Side-chain replacements in a nanobody against a halobacterial DUF2249 protein

The starting design was a 113-residue nanobody (VHH), modelled against a largely helical surface of a DUF2249 domain-containing protein from Halobacteria. Residues are numbered sequentially along each chain, not by an antibody scheme.

Target sequence: MNVQVMPATTIDLRETPPPERHSKIHDSFEALSSGETLRIINDHEPKPLFYEMQAEVEAFDAANYQCEQDGPQKFVADLPKQ

Starting nanobody: DVQLVESGGGLVQPGGSLRLSCAASESISSLGNMAWYRQGPGEQRELVAVILRNGATYYADSVKGRFTISRDNAKNMVYLLMSNLRPEDTAVYYCNRIWGGPWGQGTQVTVSS

Folding the sequences together gives this model.
């Protein structure tokens, strides 16, 4: 069973101006409680974000990261906080 | 927003090597965390390699051991050294900041005998 069905917050990067993306993602993730998930919607799988978070954010639960394609230019990535 | 310009592509035989370059179109203080992507004919753009500002690197499994991403912070350049090239590496290659703006025109790499 996937216990991370509903994210605590969602950011659609396709609608977020590029200069605002980094701070918005990291501020939103930092505001999560342990066990909550930040959902990211993007036009491709955000693997660079995954690698950045894995390297720089100790609270990021990289083992439970998930990403699914939900359309030709829609990828939905879940970034759990531990 | 800052534009990135890719260069260094070309036609090469299997087993050959190429070095791609990625430069900012204008002066900036830092490129930050950067990535190379590629898009083959009729395919979606896929991640090739990542280099973080601290120097850490990550590679797609398909290129691990053959490609090397590197950076020259004094020149604000990022490079992709491609070795032992195969026909399946044929694609348009793009660089971008992880949080960057629009994609550039890319640089075509064609691996063919």
């Amino acid at each position: 069973m996937n216990v991370q069905v509903m994210p605590a917050t969602t950011i659609d990067l396709r609608e977020t101006p590029p200069p605002e993306r980094h701070s918005k993602i990291h501020d939103s993730f930092e505001a999560l409680s342990s066990g909550e998930t930040l959902r990211i919607i993007n036009d491709h799988e955000p693997k660079p974000l995954f690698y950045e978070m894995q390297a720089e954010v100790e609270a990021f639960d990289a083992a439970n990261y998930q990403c699914e394609q939900d359309g030709p230019q829609k990828f939905v990535a879940d970034l759990p906080k531990q | 927003d800052v534009q990135l310009v890719e260069s260094g592509g070309g036609l090469v035989q299997p087993g050959g090597s190429l070095r791609l370059s990625c430069a900012a179109s204008e002066s900036i203080s830092s490129l930050g965390n950067m990535a190379w992507y590629r898009q083959g004919p009729g395919e979606q753009r896929e991640l090739v390699a990542v280099i973080l500002r601290n120097g850490a690197t990550y590679y797609a499994d398909s290129v691990k051991g053959r490609f090397t991403i590197s950076r020259d912070n004094a020149k604000n350049m990022v490079y992709l050294l491609m070795s032992n090239l195969r026909p399946e590496d044929t694609a348009v290659y793009y660089c971008n900041r992880i949080w960057g703006g629009p994609w550039g025109q890319g640089t075509q790499v064609t691996v063919s005998s």

In CDR3, Trp99 lay against the target's Arg21, His22, Ile25 and Leu49 and hydrogen-bonded to its Glu52, as did Asn33 of CDR1. The binder's Leu47, Val50 and Ile98 gathered around target Pro48, while Val50 and Tyr58 met target Tyr51. Arg53 of CDR2 formed a salt bridge with target Glu56, and framework Gln44 hydrogen-bonded to the backbone of target Pro72.

All structures and effects on binding were computed, and none has been tested by experiment. Each candidate was built on the template, meaning the best design up to that point, and compared with it.

The first candidate, W99F+G100F, replaced the broadly contacting Trp99 and its neighbour Gly100, which only grazed target Pro18. Here the pair raised predicted binding, and the candidate became the template. Phe99 gave up the hydrogen bond and settled against the target's Leu13, Pro46 and Leu49, while Phe100 brushed Pro18 and Pro19. A smaller, wholly nonpolar ring may have suited that hydrophobic patch, though neither replacement was tested alone.

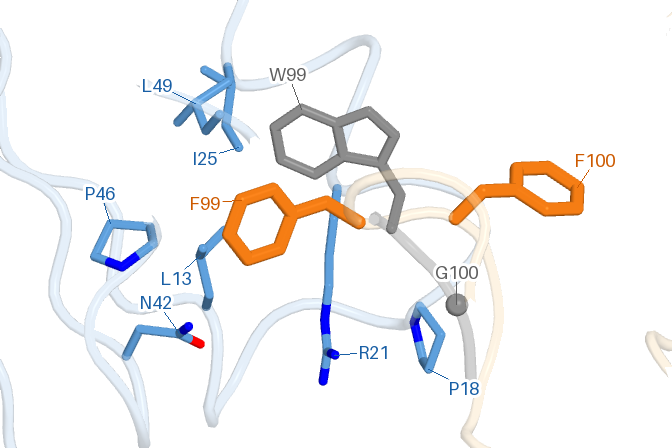
W99F+G100F near target Leu13, Pro18, Pro46 and Leu49, with old side chains gray, new ones orange and target residues blue. Here and below, any dashes link polar atoms that lie close in one sampled model; only those that persist from model to model count as bonds in the text.

N33Y+V50W altered Asn33, which in the template hydrogen-bonded to target Glu52 and Glu56, and Val50, which touched target Pro48 and Tyr51. Predicted affinity following these replacements turned out far lower. The binder could not be placed reliably, perhaps because large rings crowded positions already close to the target.

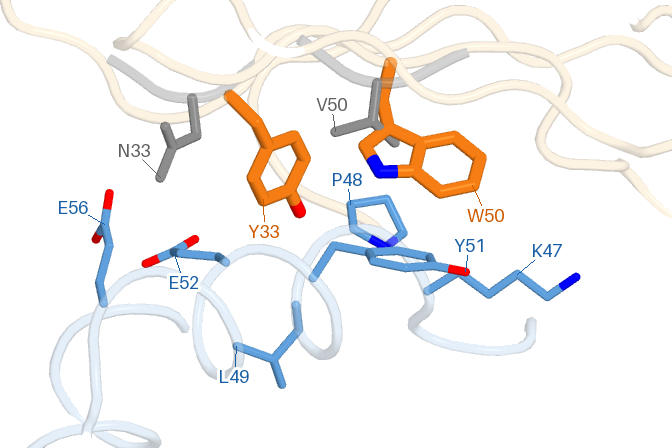
N33Y+V50W beside target Pro48, Tyr51, Glu52 and Glu56.

R53K+Y58I changed the arginine paired with target Glu56 and the tyrosine resting on target Tyr51. With both replacements, the complex was expected to be less stable. Lys53 and Ile58 kept those partners and Phe99 reached target Asn42, but Val50 lost touch with Tyr51. Looser packing around that ring may have contributed.

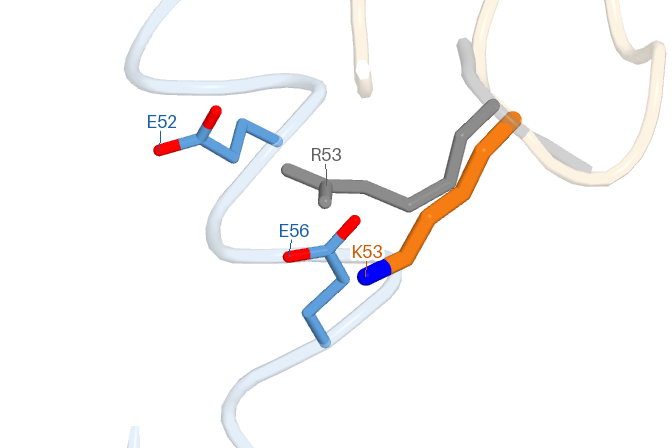
The R53K replacement beside target Glu52 and Glu56.

A35S+Y58M replaced Ala35 of CDR1, which touched target Pro48, along with Tyr58 on target Tyr51. Incorporating them reduced computed affinity. Met58 still met Tyr51, but Ser35 made no consistent contact. A hydroxyl was plausibly a poorer neighbour for the nonpolar proline ring, although the methionine could have shared the blame.

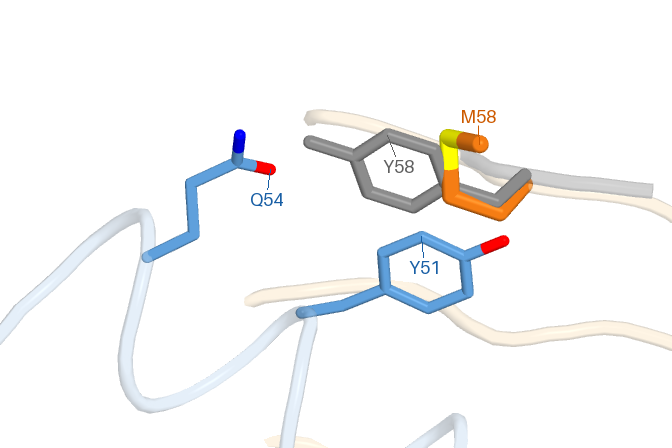
The Y58M replacement beside target Tyr51 and Gln54.

N33Q lengthened the amide side chain that bonded to target Glu52 and Glu56. Here one extra methylene sharply lowered predicted binding. No dependable binding arrangement emerged. Since the functional group was the same, the position probably required asparagine's particular reach.

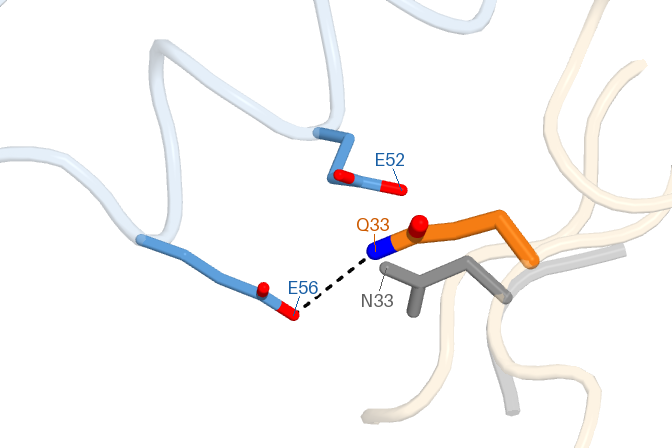
N33Q beside target Glu52 and Glu56.

N33S+L52V shortened that same asparagine and also Leu52 of CDR2, which leaned on target Tyr51. Modelled affinity following the pair was lower. Ser33 held target Glu52 but no longer bonded to Glu56. Val52 touched Tyr51 and Glu52, and the Phe100 backbone gained a hydrogen bond to target Arg21. These additions apparently did not make up for the shorter side chains.

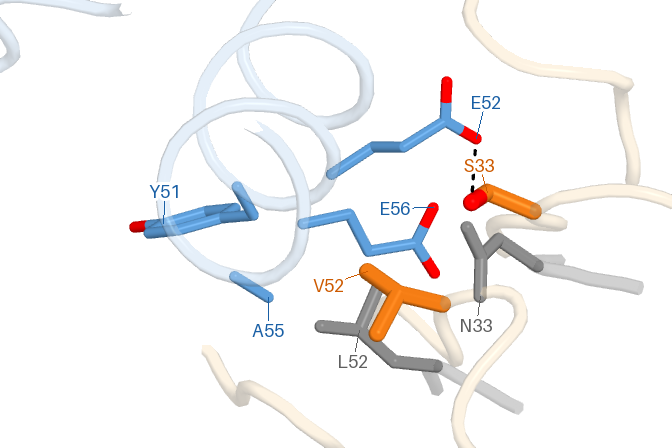
N33S+L52V beside target Tyr51, Glu52, Ala55 and Glu56.

L52Y put an aromatic ring in place of the leucine against target Tyr51. The resulting complex was predicted to be much less stable. Its geometry was uncertain, and the likeliest explanation was too little room for a long, rigid side chain against the target helix.

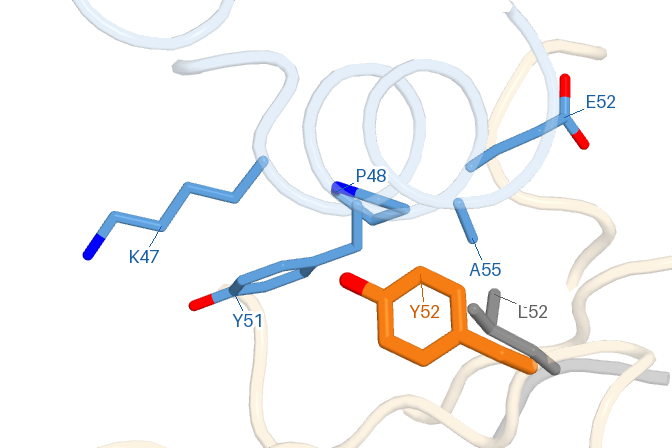
L52Y, laid onto the template's pose, near target Pro48, Tyr51, Glu52 and Ala55.

A35F+P102V enlarged the alanine touching target Pro48 and replaced Pro102 of CDR3, which had no regular partner. Incorporating both reduced predicted affinity. Phe35 met Pro48, but Val50 lost its own contact there, and Val102 found nothing steady. The ring may simply have displaced a useful neighbour, though a change in loop shape was also possible.

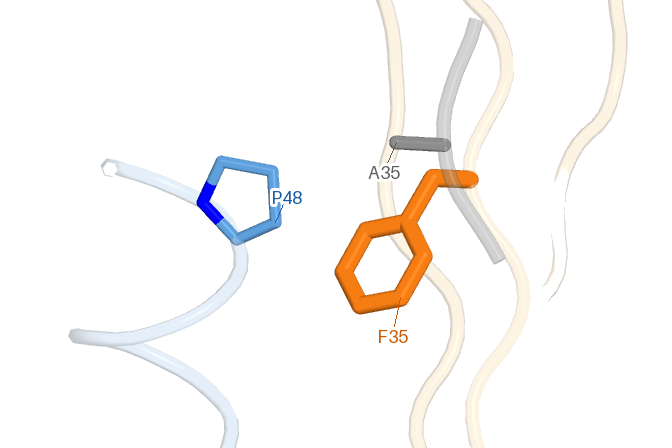
The A35F replacement beside target Pro48.

Y58K exchanged the ring lying on target Tyr51 for a flexible, positively charged chain. Here the replacement lowered computed binding by a wide margin. The model gave no trustworthy placement, suggesting that lysine was a poor stand-in for the ring's packing surface.

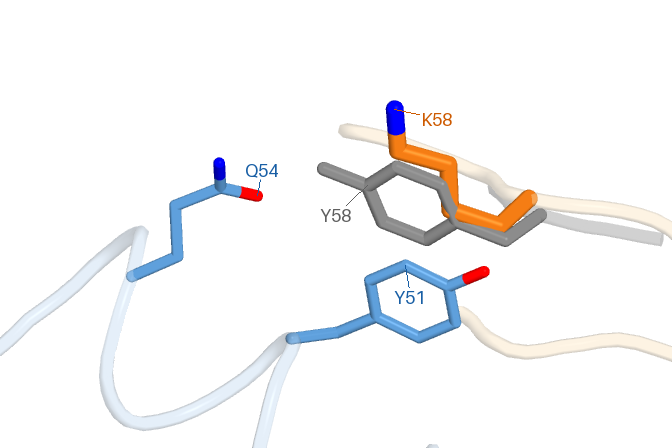
Y58K beside target Tyr51 and Gln54.

N33D+A35M changed the hydrogen-bond donor to target Glu52 and Glu56 and the small residue at target Pro48. Predicted affinity following these replacements turned out far lower. The binder had no well-defined position. Aspartate would have faced the glutamates with a like charge and no side-chain donor, and methionine may have added crowding.

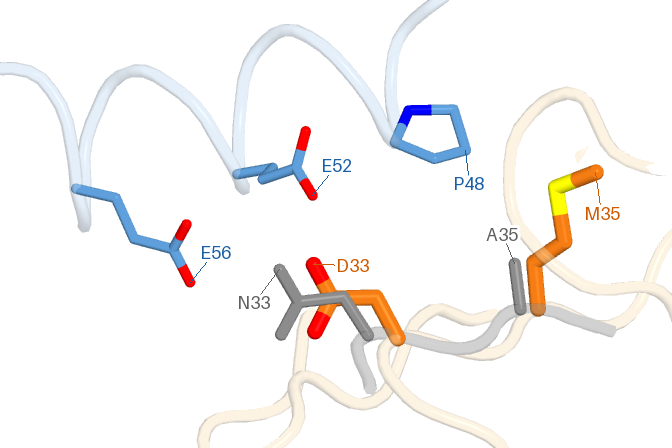
N33D+A35M beside target Pro48, Glu52 and Glu56.

Y58E placed a negative charge at the position contacting target Tyr51. With this replacement, the complex was expected to be less stable. Glu58 still touched Tyr51, but probably offered it less nonpolar surface. Both charges had now cost something at this position, lysine the more, for reasons the contacts did not reveal.

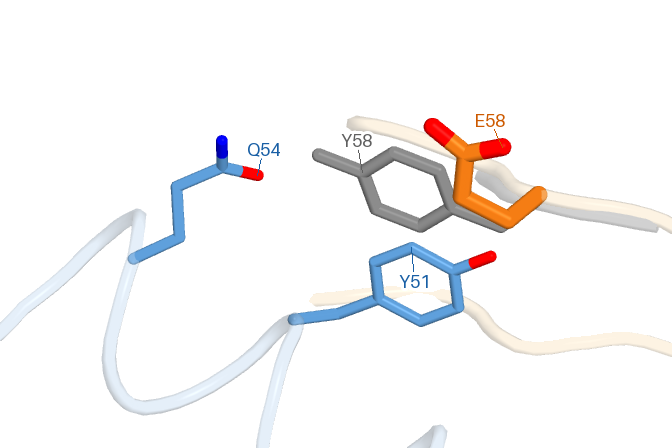
Y58E beside target Tyr51 and Gln54.

Y58P+F100M replaced the tyrosine on target Tyr51 and the phenylalanine skimming target Pro18 and Pro19. Incorporating them left predicted affinity about the same, and the template was retained. Pro58 kept the Tyr51 contact. Met100 reached the target's Leu13, Arg21, Asn42 and His44, with a backbone hydrogen bond to Arg21, and binder Arg53 added a salt bridge to Glu52. Either proline was an adequate nonpolar substitute, or these gains offset its cost.

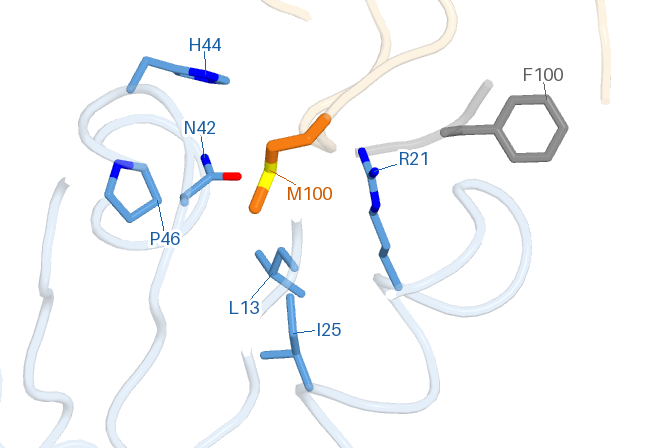
The F100M replacement near target Leu13, Arg21, Asn42 and His44, with the old binder laid onto the new pose.

L52A+F99W trimmed the leucine on target Tyr51 and restored tryptophan where Phe99 met target Leu13, Pro46 and Leu49. Here the pair greatly lowered modelled binding. No convincing complex formed. The starting design had accommodated Trp99, so lost leucine packing was a reasonable suspect, though tryptophan might also have fitted badly beside Phe100.

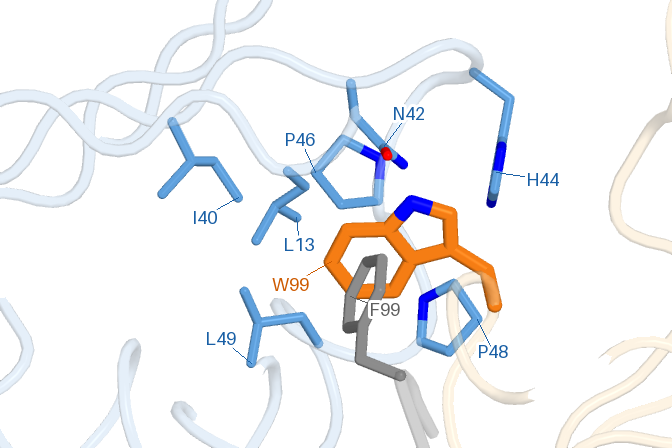
The F99W replacement, laid onto the template's pose, near target Leu13, Pro46 and Leu49.

Y58G+G101Y removed the side chain facing target Tyr51 and added one at Gly101, which made only glancing contact with target Pro18 and Pro19. Computed affinity following these replacements was far lower. The binder's orientation was left unresolved. Glycine offered Tyr51 no side chain to rest on, and a bulky residue may have disturbed CDR3.

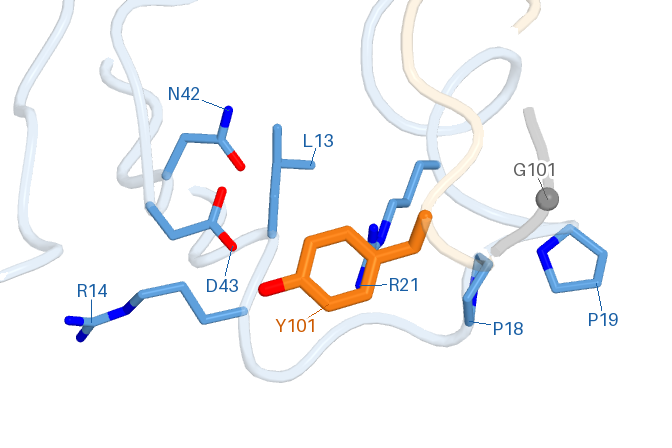
The G101Y replacement, laid onto the template's pose, near target Pro18, Pro19 and Arg21.

G101D gave the same glycine, at the fringe of target Pro18 and Pro19, a short acidic side chain. The complex was predicted to be more stable, and this candidate became the template. Asp101 itself only brushed Pro18, but Phe99 gained contacts with target His22 and Asn42. The benefit therefore seemed indirect, perhaps arising from a better-positioned loop.

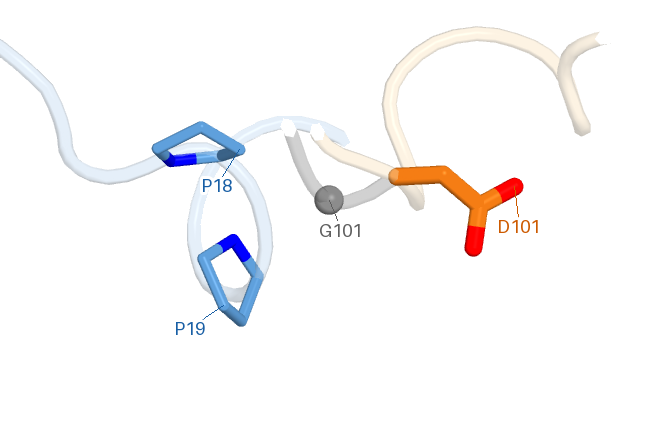
G101D beside target Pro18 and Pro19.

I98L+F100Y altered Ile98, which in the new template touched target Pro48, Leu49 and Glu52, and Phe100, now against target His22. Incorporating them boosted predicted affinity, and both were carried forward. Leu98 kept Pro48 and Glu52, while Tyr100 lay against Arg21, His22 and Glu52 and hydrogen-bonded to Glu52. Phe99 lost its contacts with His22 and Asn42, including a backbone hydrogen bond to His22, but gained one from its backbone to Arg21. Binder Pro102 also met target Pro19. The new hydroxyl plausibly helped by engaging the glutamate, although its effect was not separated from the leucine's.

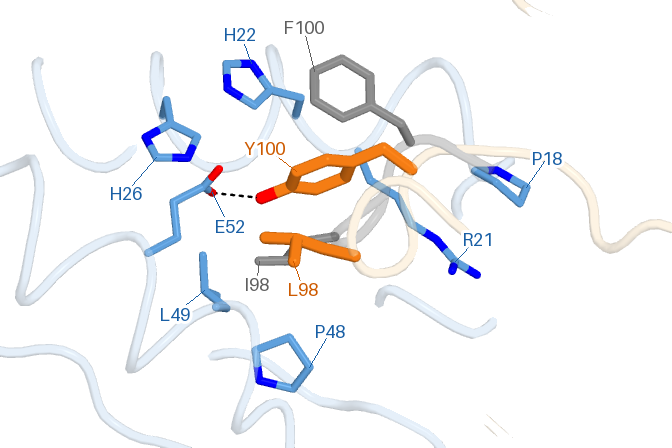
I98L+F100Y beside target Arg21, His22, Pro48 and Glu52.

F99Y added a hydroxyl to the ring seated on target Leu13, Pro46 and Leu49. Here the replacement lowered predicted binding steeply. Tyr99 kept Leu13, Leu49 and the backbone bond to Arg21, but touched Pro48 in place of Pro46. The hydroxyl probably sat poorly in this nonpolar patch and shifted the ring.

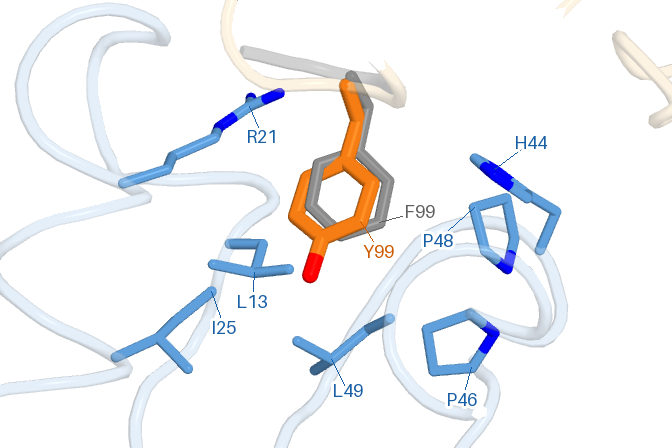
F99Y near target Leu13, Arg21, Pro46, Pro48 and Leu49.

V50I+R53Y enlarged the valine on target Pro48 and Tyr51 and replaced the arginine that lay against target Glu56 and paired with its charge. Modelled affinity following these replacements turned out far lower. No reliable complex was obtained. Tyrosine could not supply the salt bridge, and isoleucine may have been too large, but their effects could not be told apart.

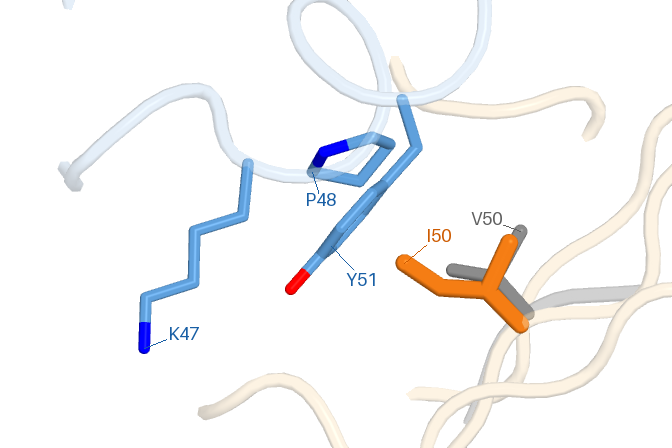
The V50I replacement beside target Lys47, Pro48 and Tyr51.

The best design overall was the template established by I98L+F100Y, differing from the start by I98L+W99F+G100Y+G101D, all in CDR3. It was predicted to bind far better than the starting nanobody, and its interface was modelled with confidence.

Final nanobody: DVQLVESGGGLVQPGGSLRLSCAASESISSLGNMAWYRQGPGEQRELVAVILRNGATYYADSVKGRFTISRDNAKNMVYLLMSNLRPEDTAVYYCNRLFYDPWGQGTQVTVSS

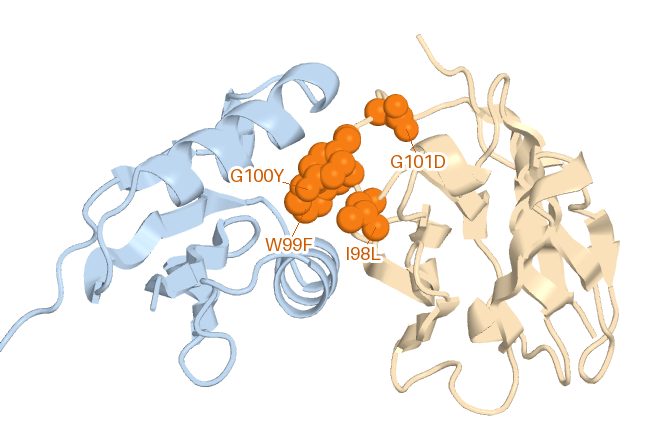
The final complex, with the target pale blue, the binder pale orange and side chains that differ from the start as orange spheres.

For this target, the predictions favored a CDR3 with a nonpolar ring, Phe99, on the target's Leu13, Pro46 and Leu49, followed by Tyr100, which could both rest on Arg21 and His22 and hydrogen-bond to Glu52. A short aspartate at binder position 101 was preferred to glycine. The target's acidic Glu52 and Glu56 were best served by a short neutral donor, Asn33, and a positive partner, Arg53. Its Pro48 and Tyr51 suited the small to medium aliphatic side chains of Ala35, Leu47, Val50, Leu52 and Leu98, with Tyr58 alongside.

The predictions argued against tyrosine at binder position 99, a charge at 58, a longer amide at 33 and a bulky ring at 52. More tentatively, since these changes came only in pairs, they also disfavored added bulk at 35 and 50, an acid at 33 and loss of the positive charge at 53.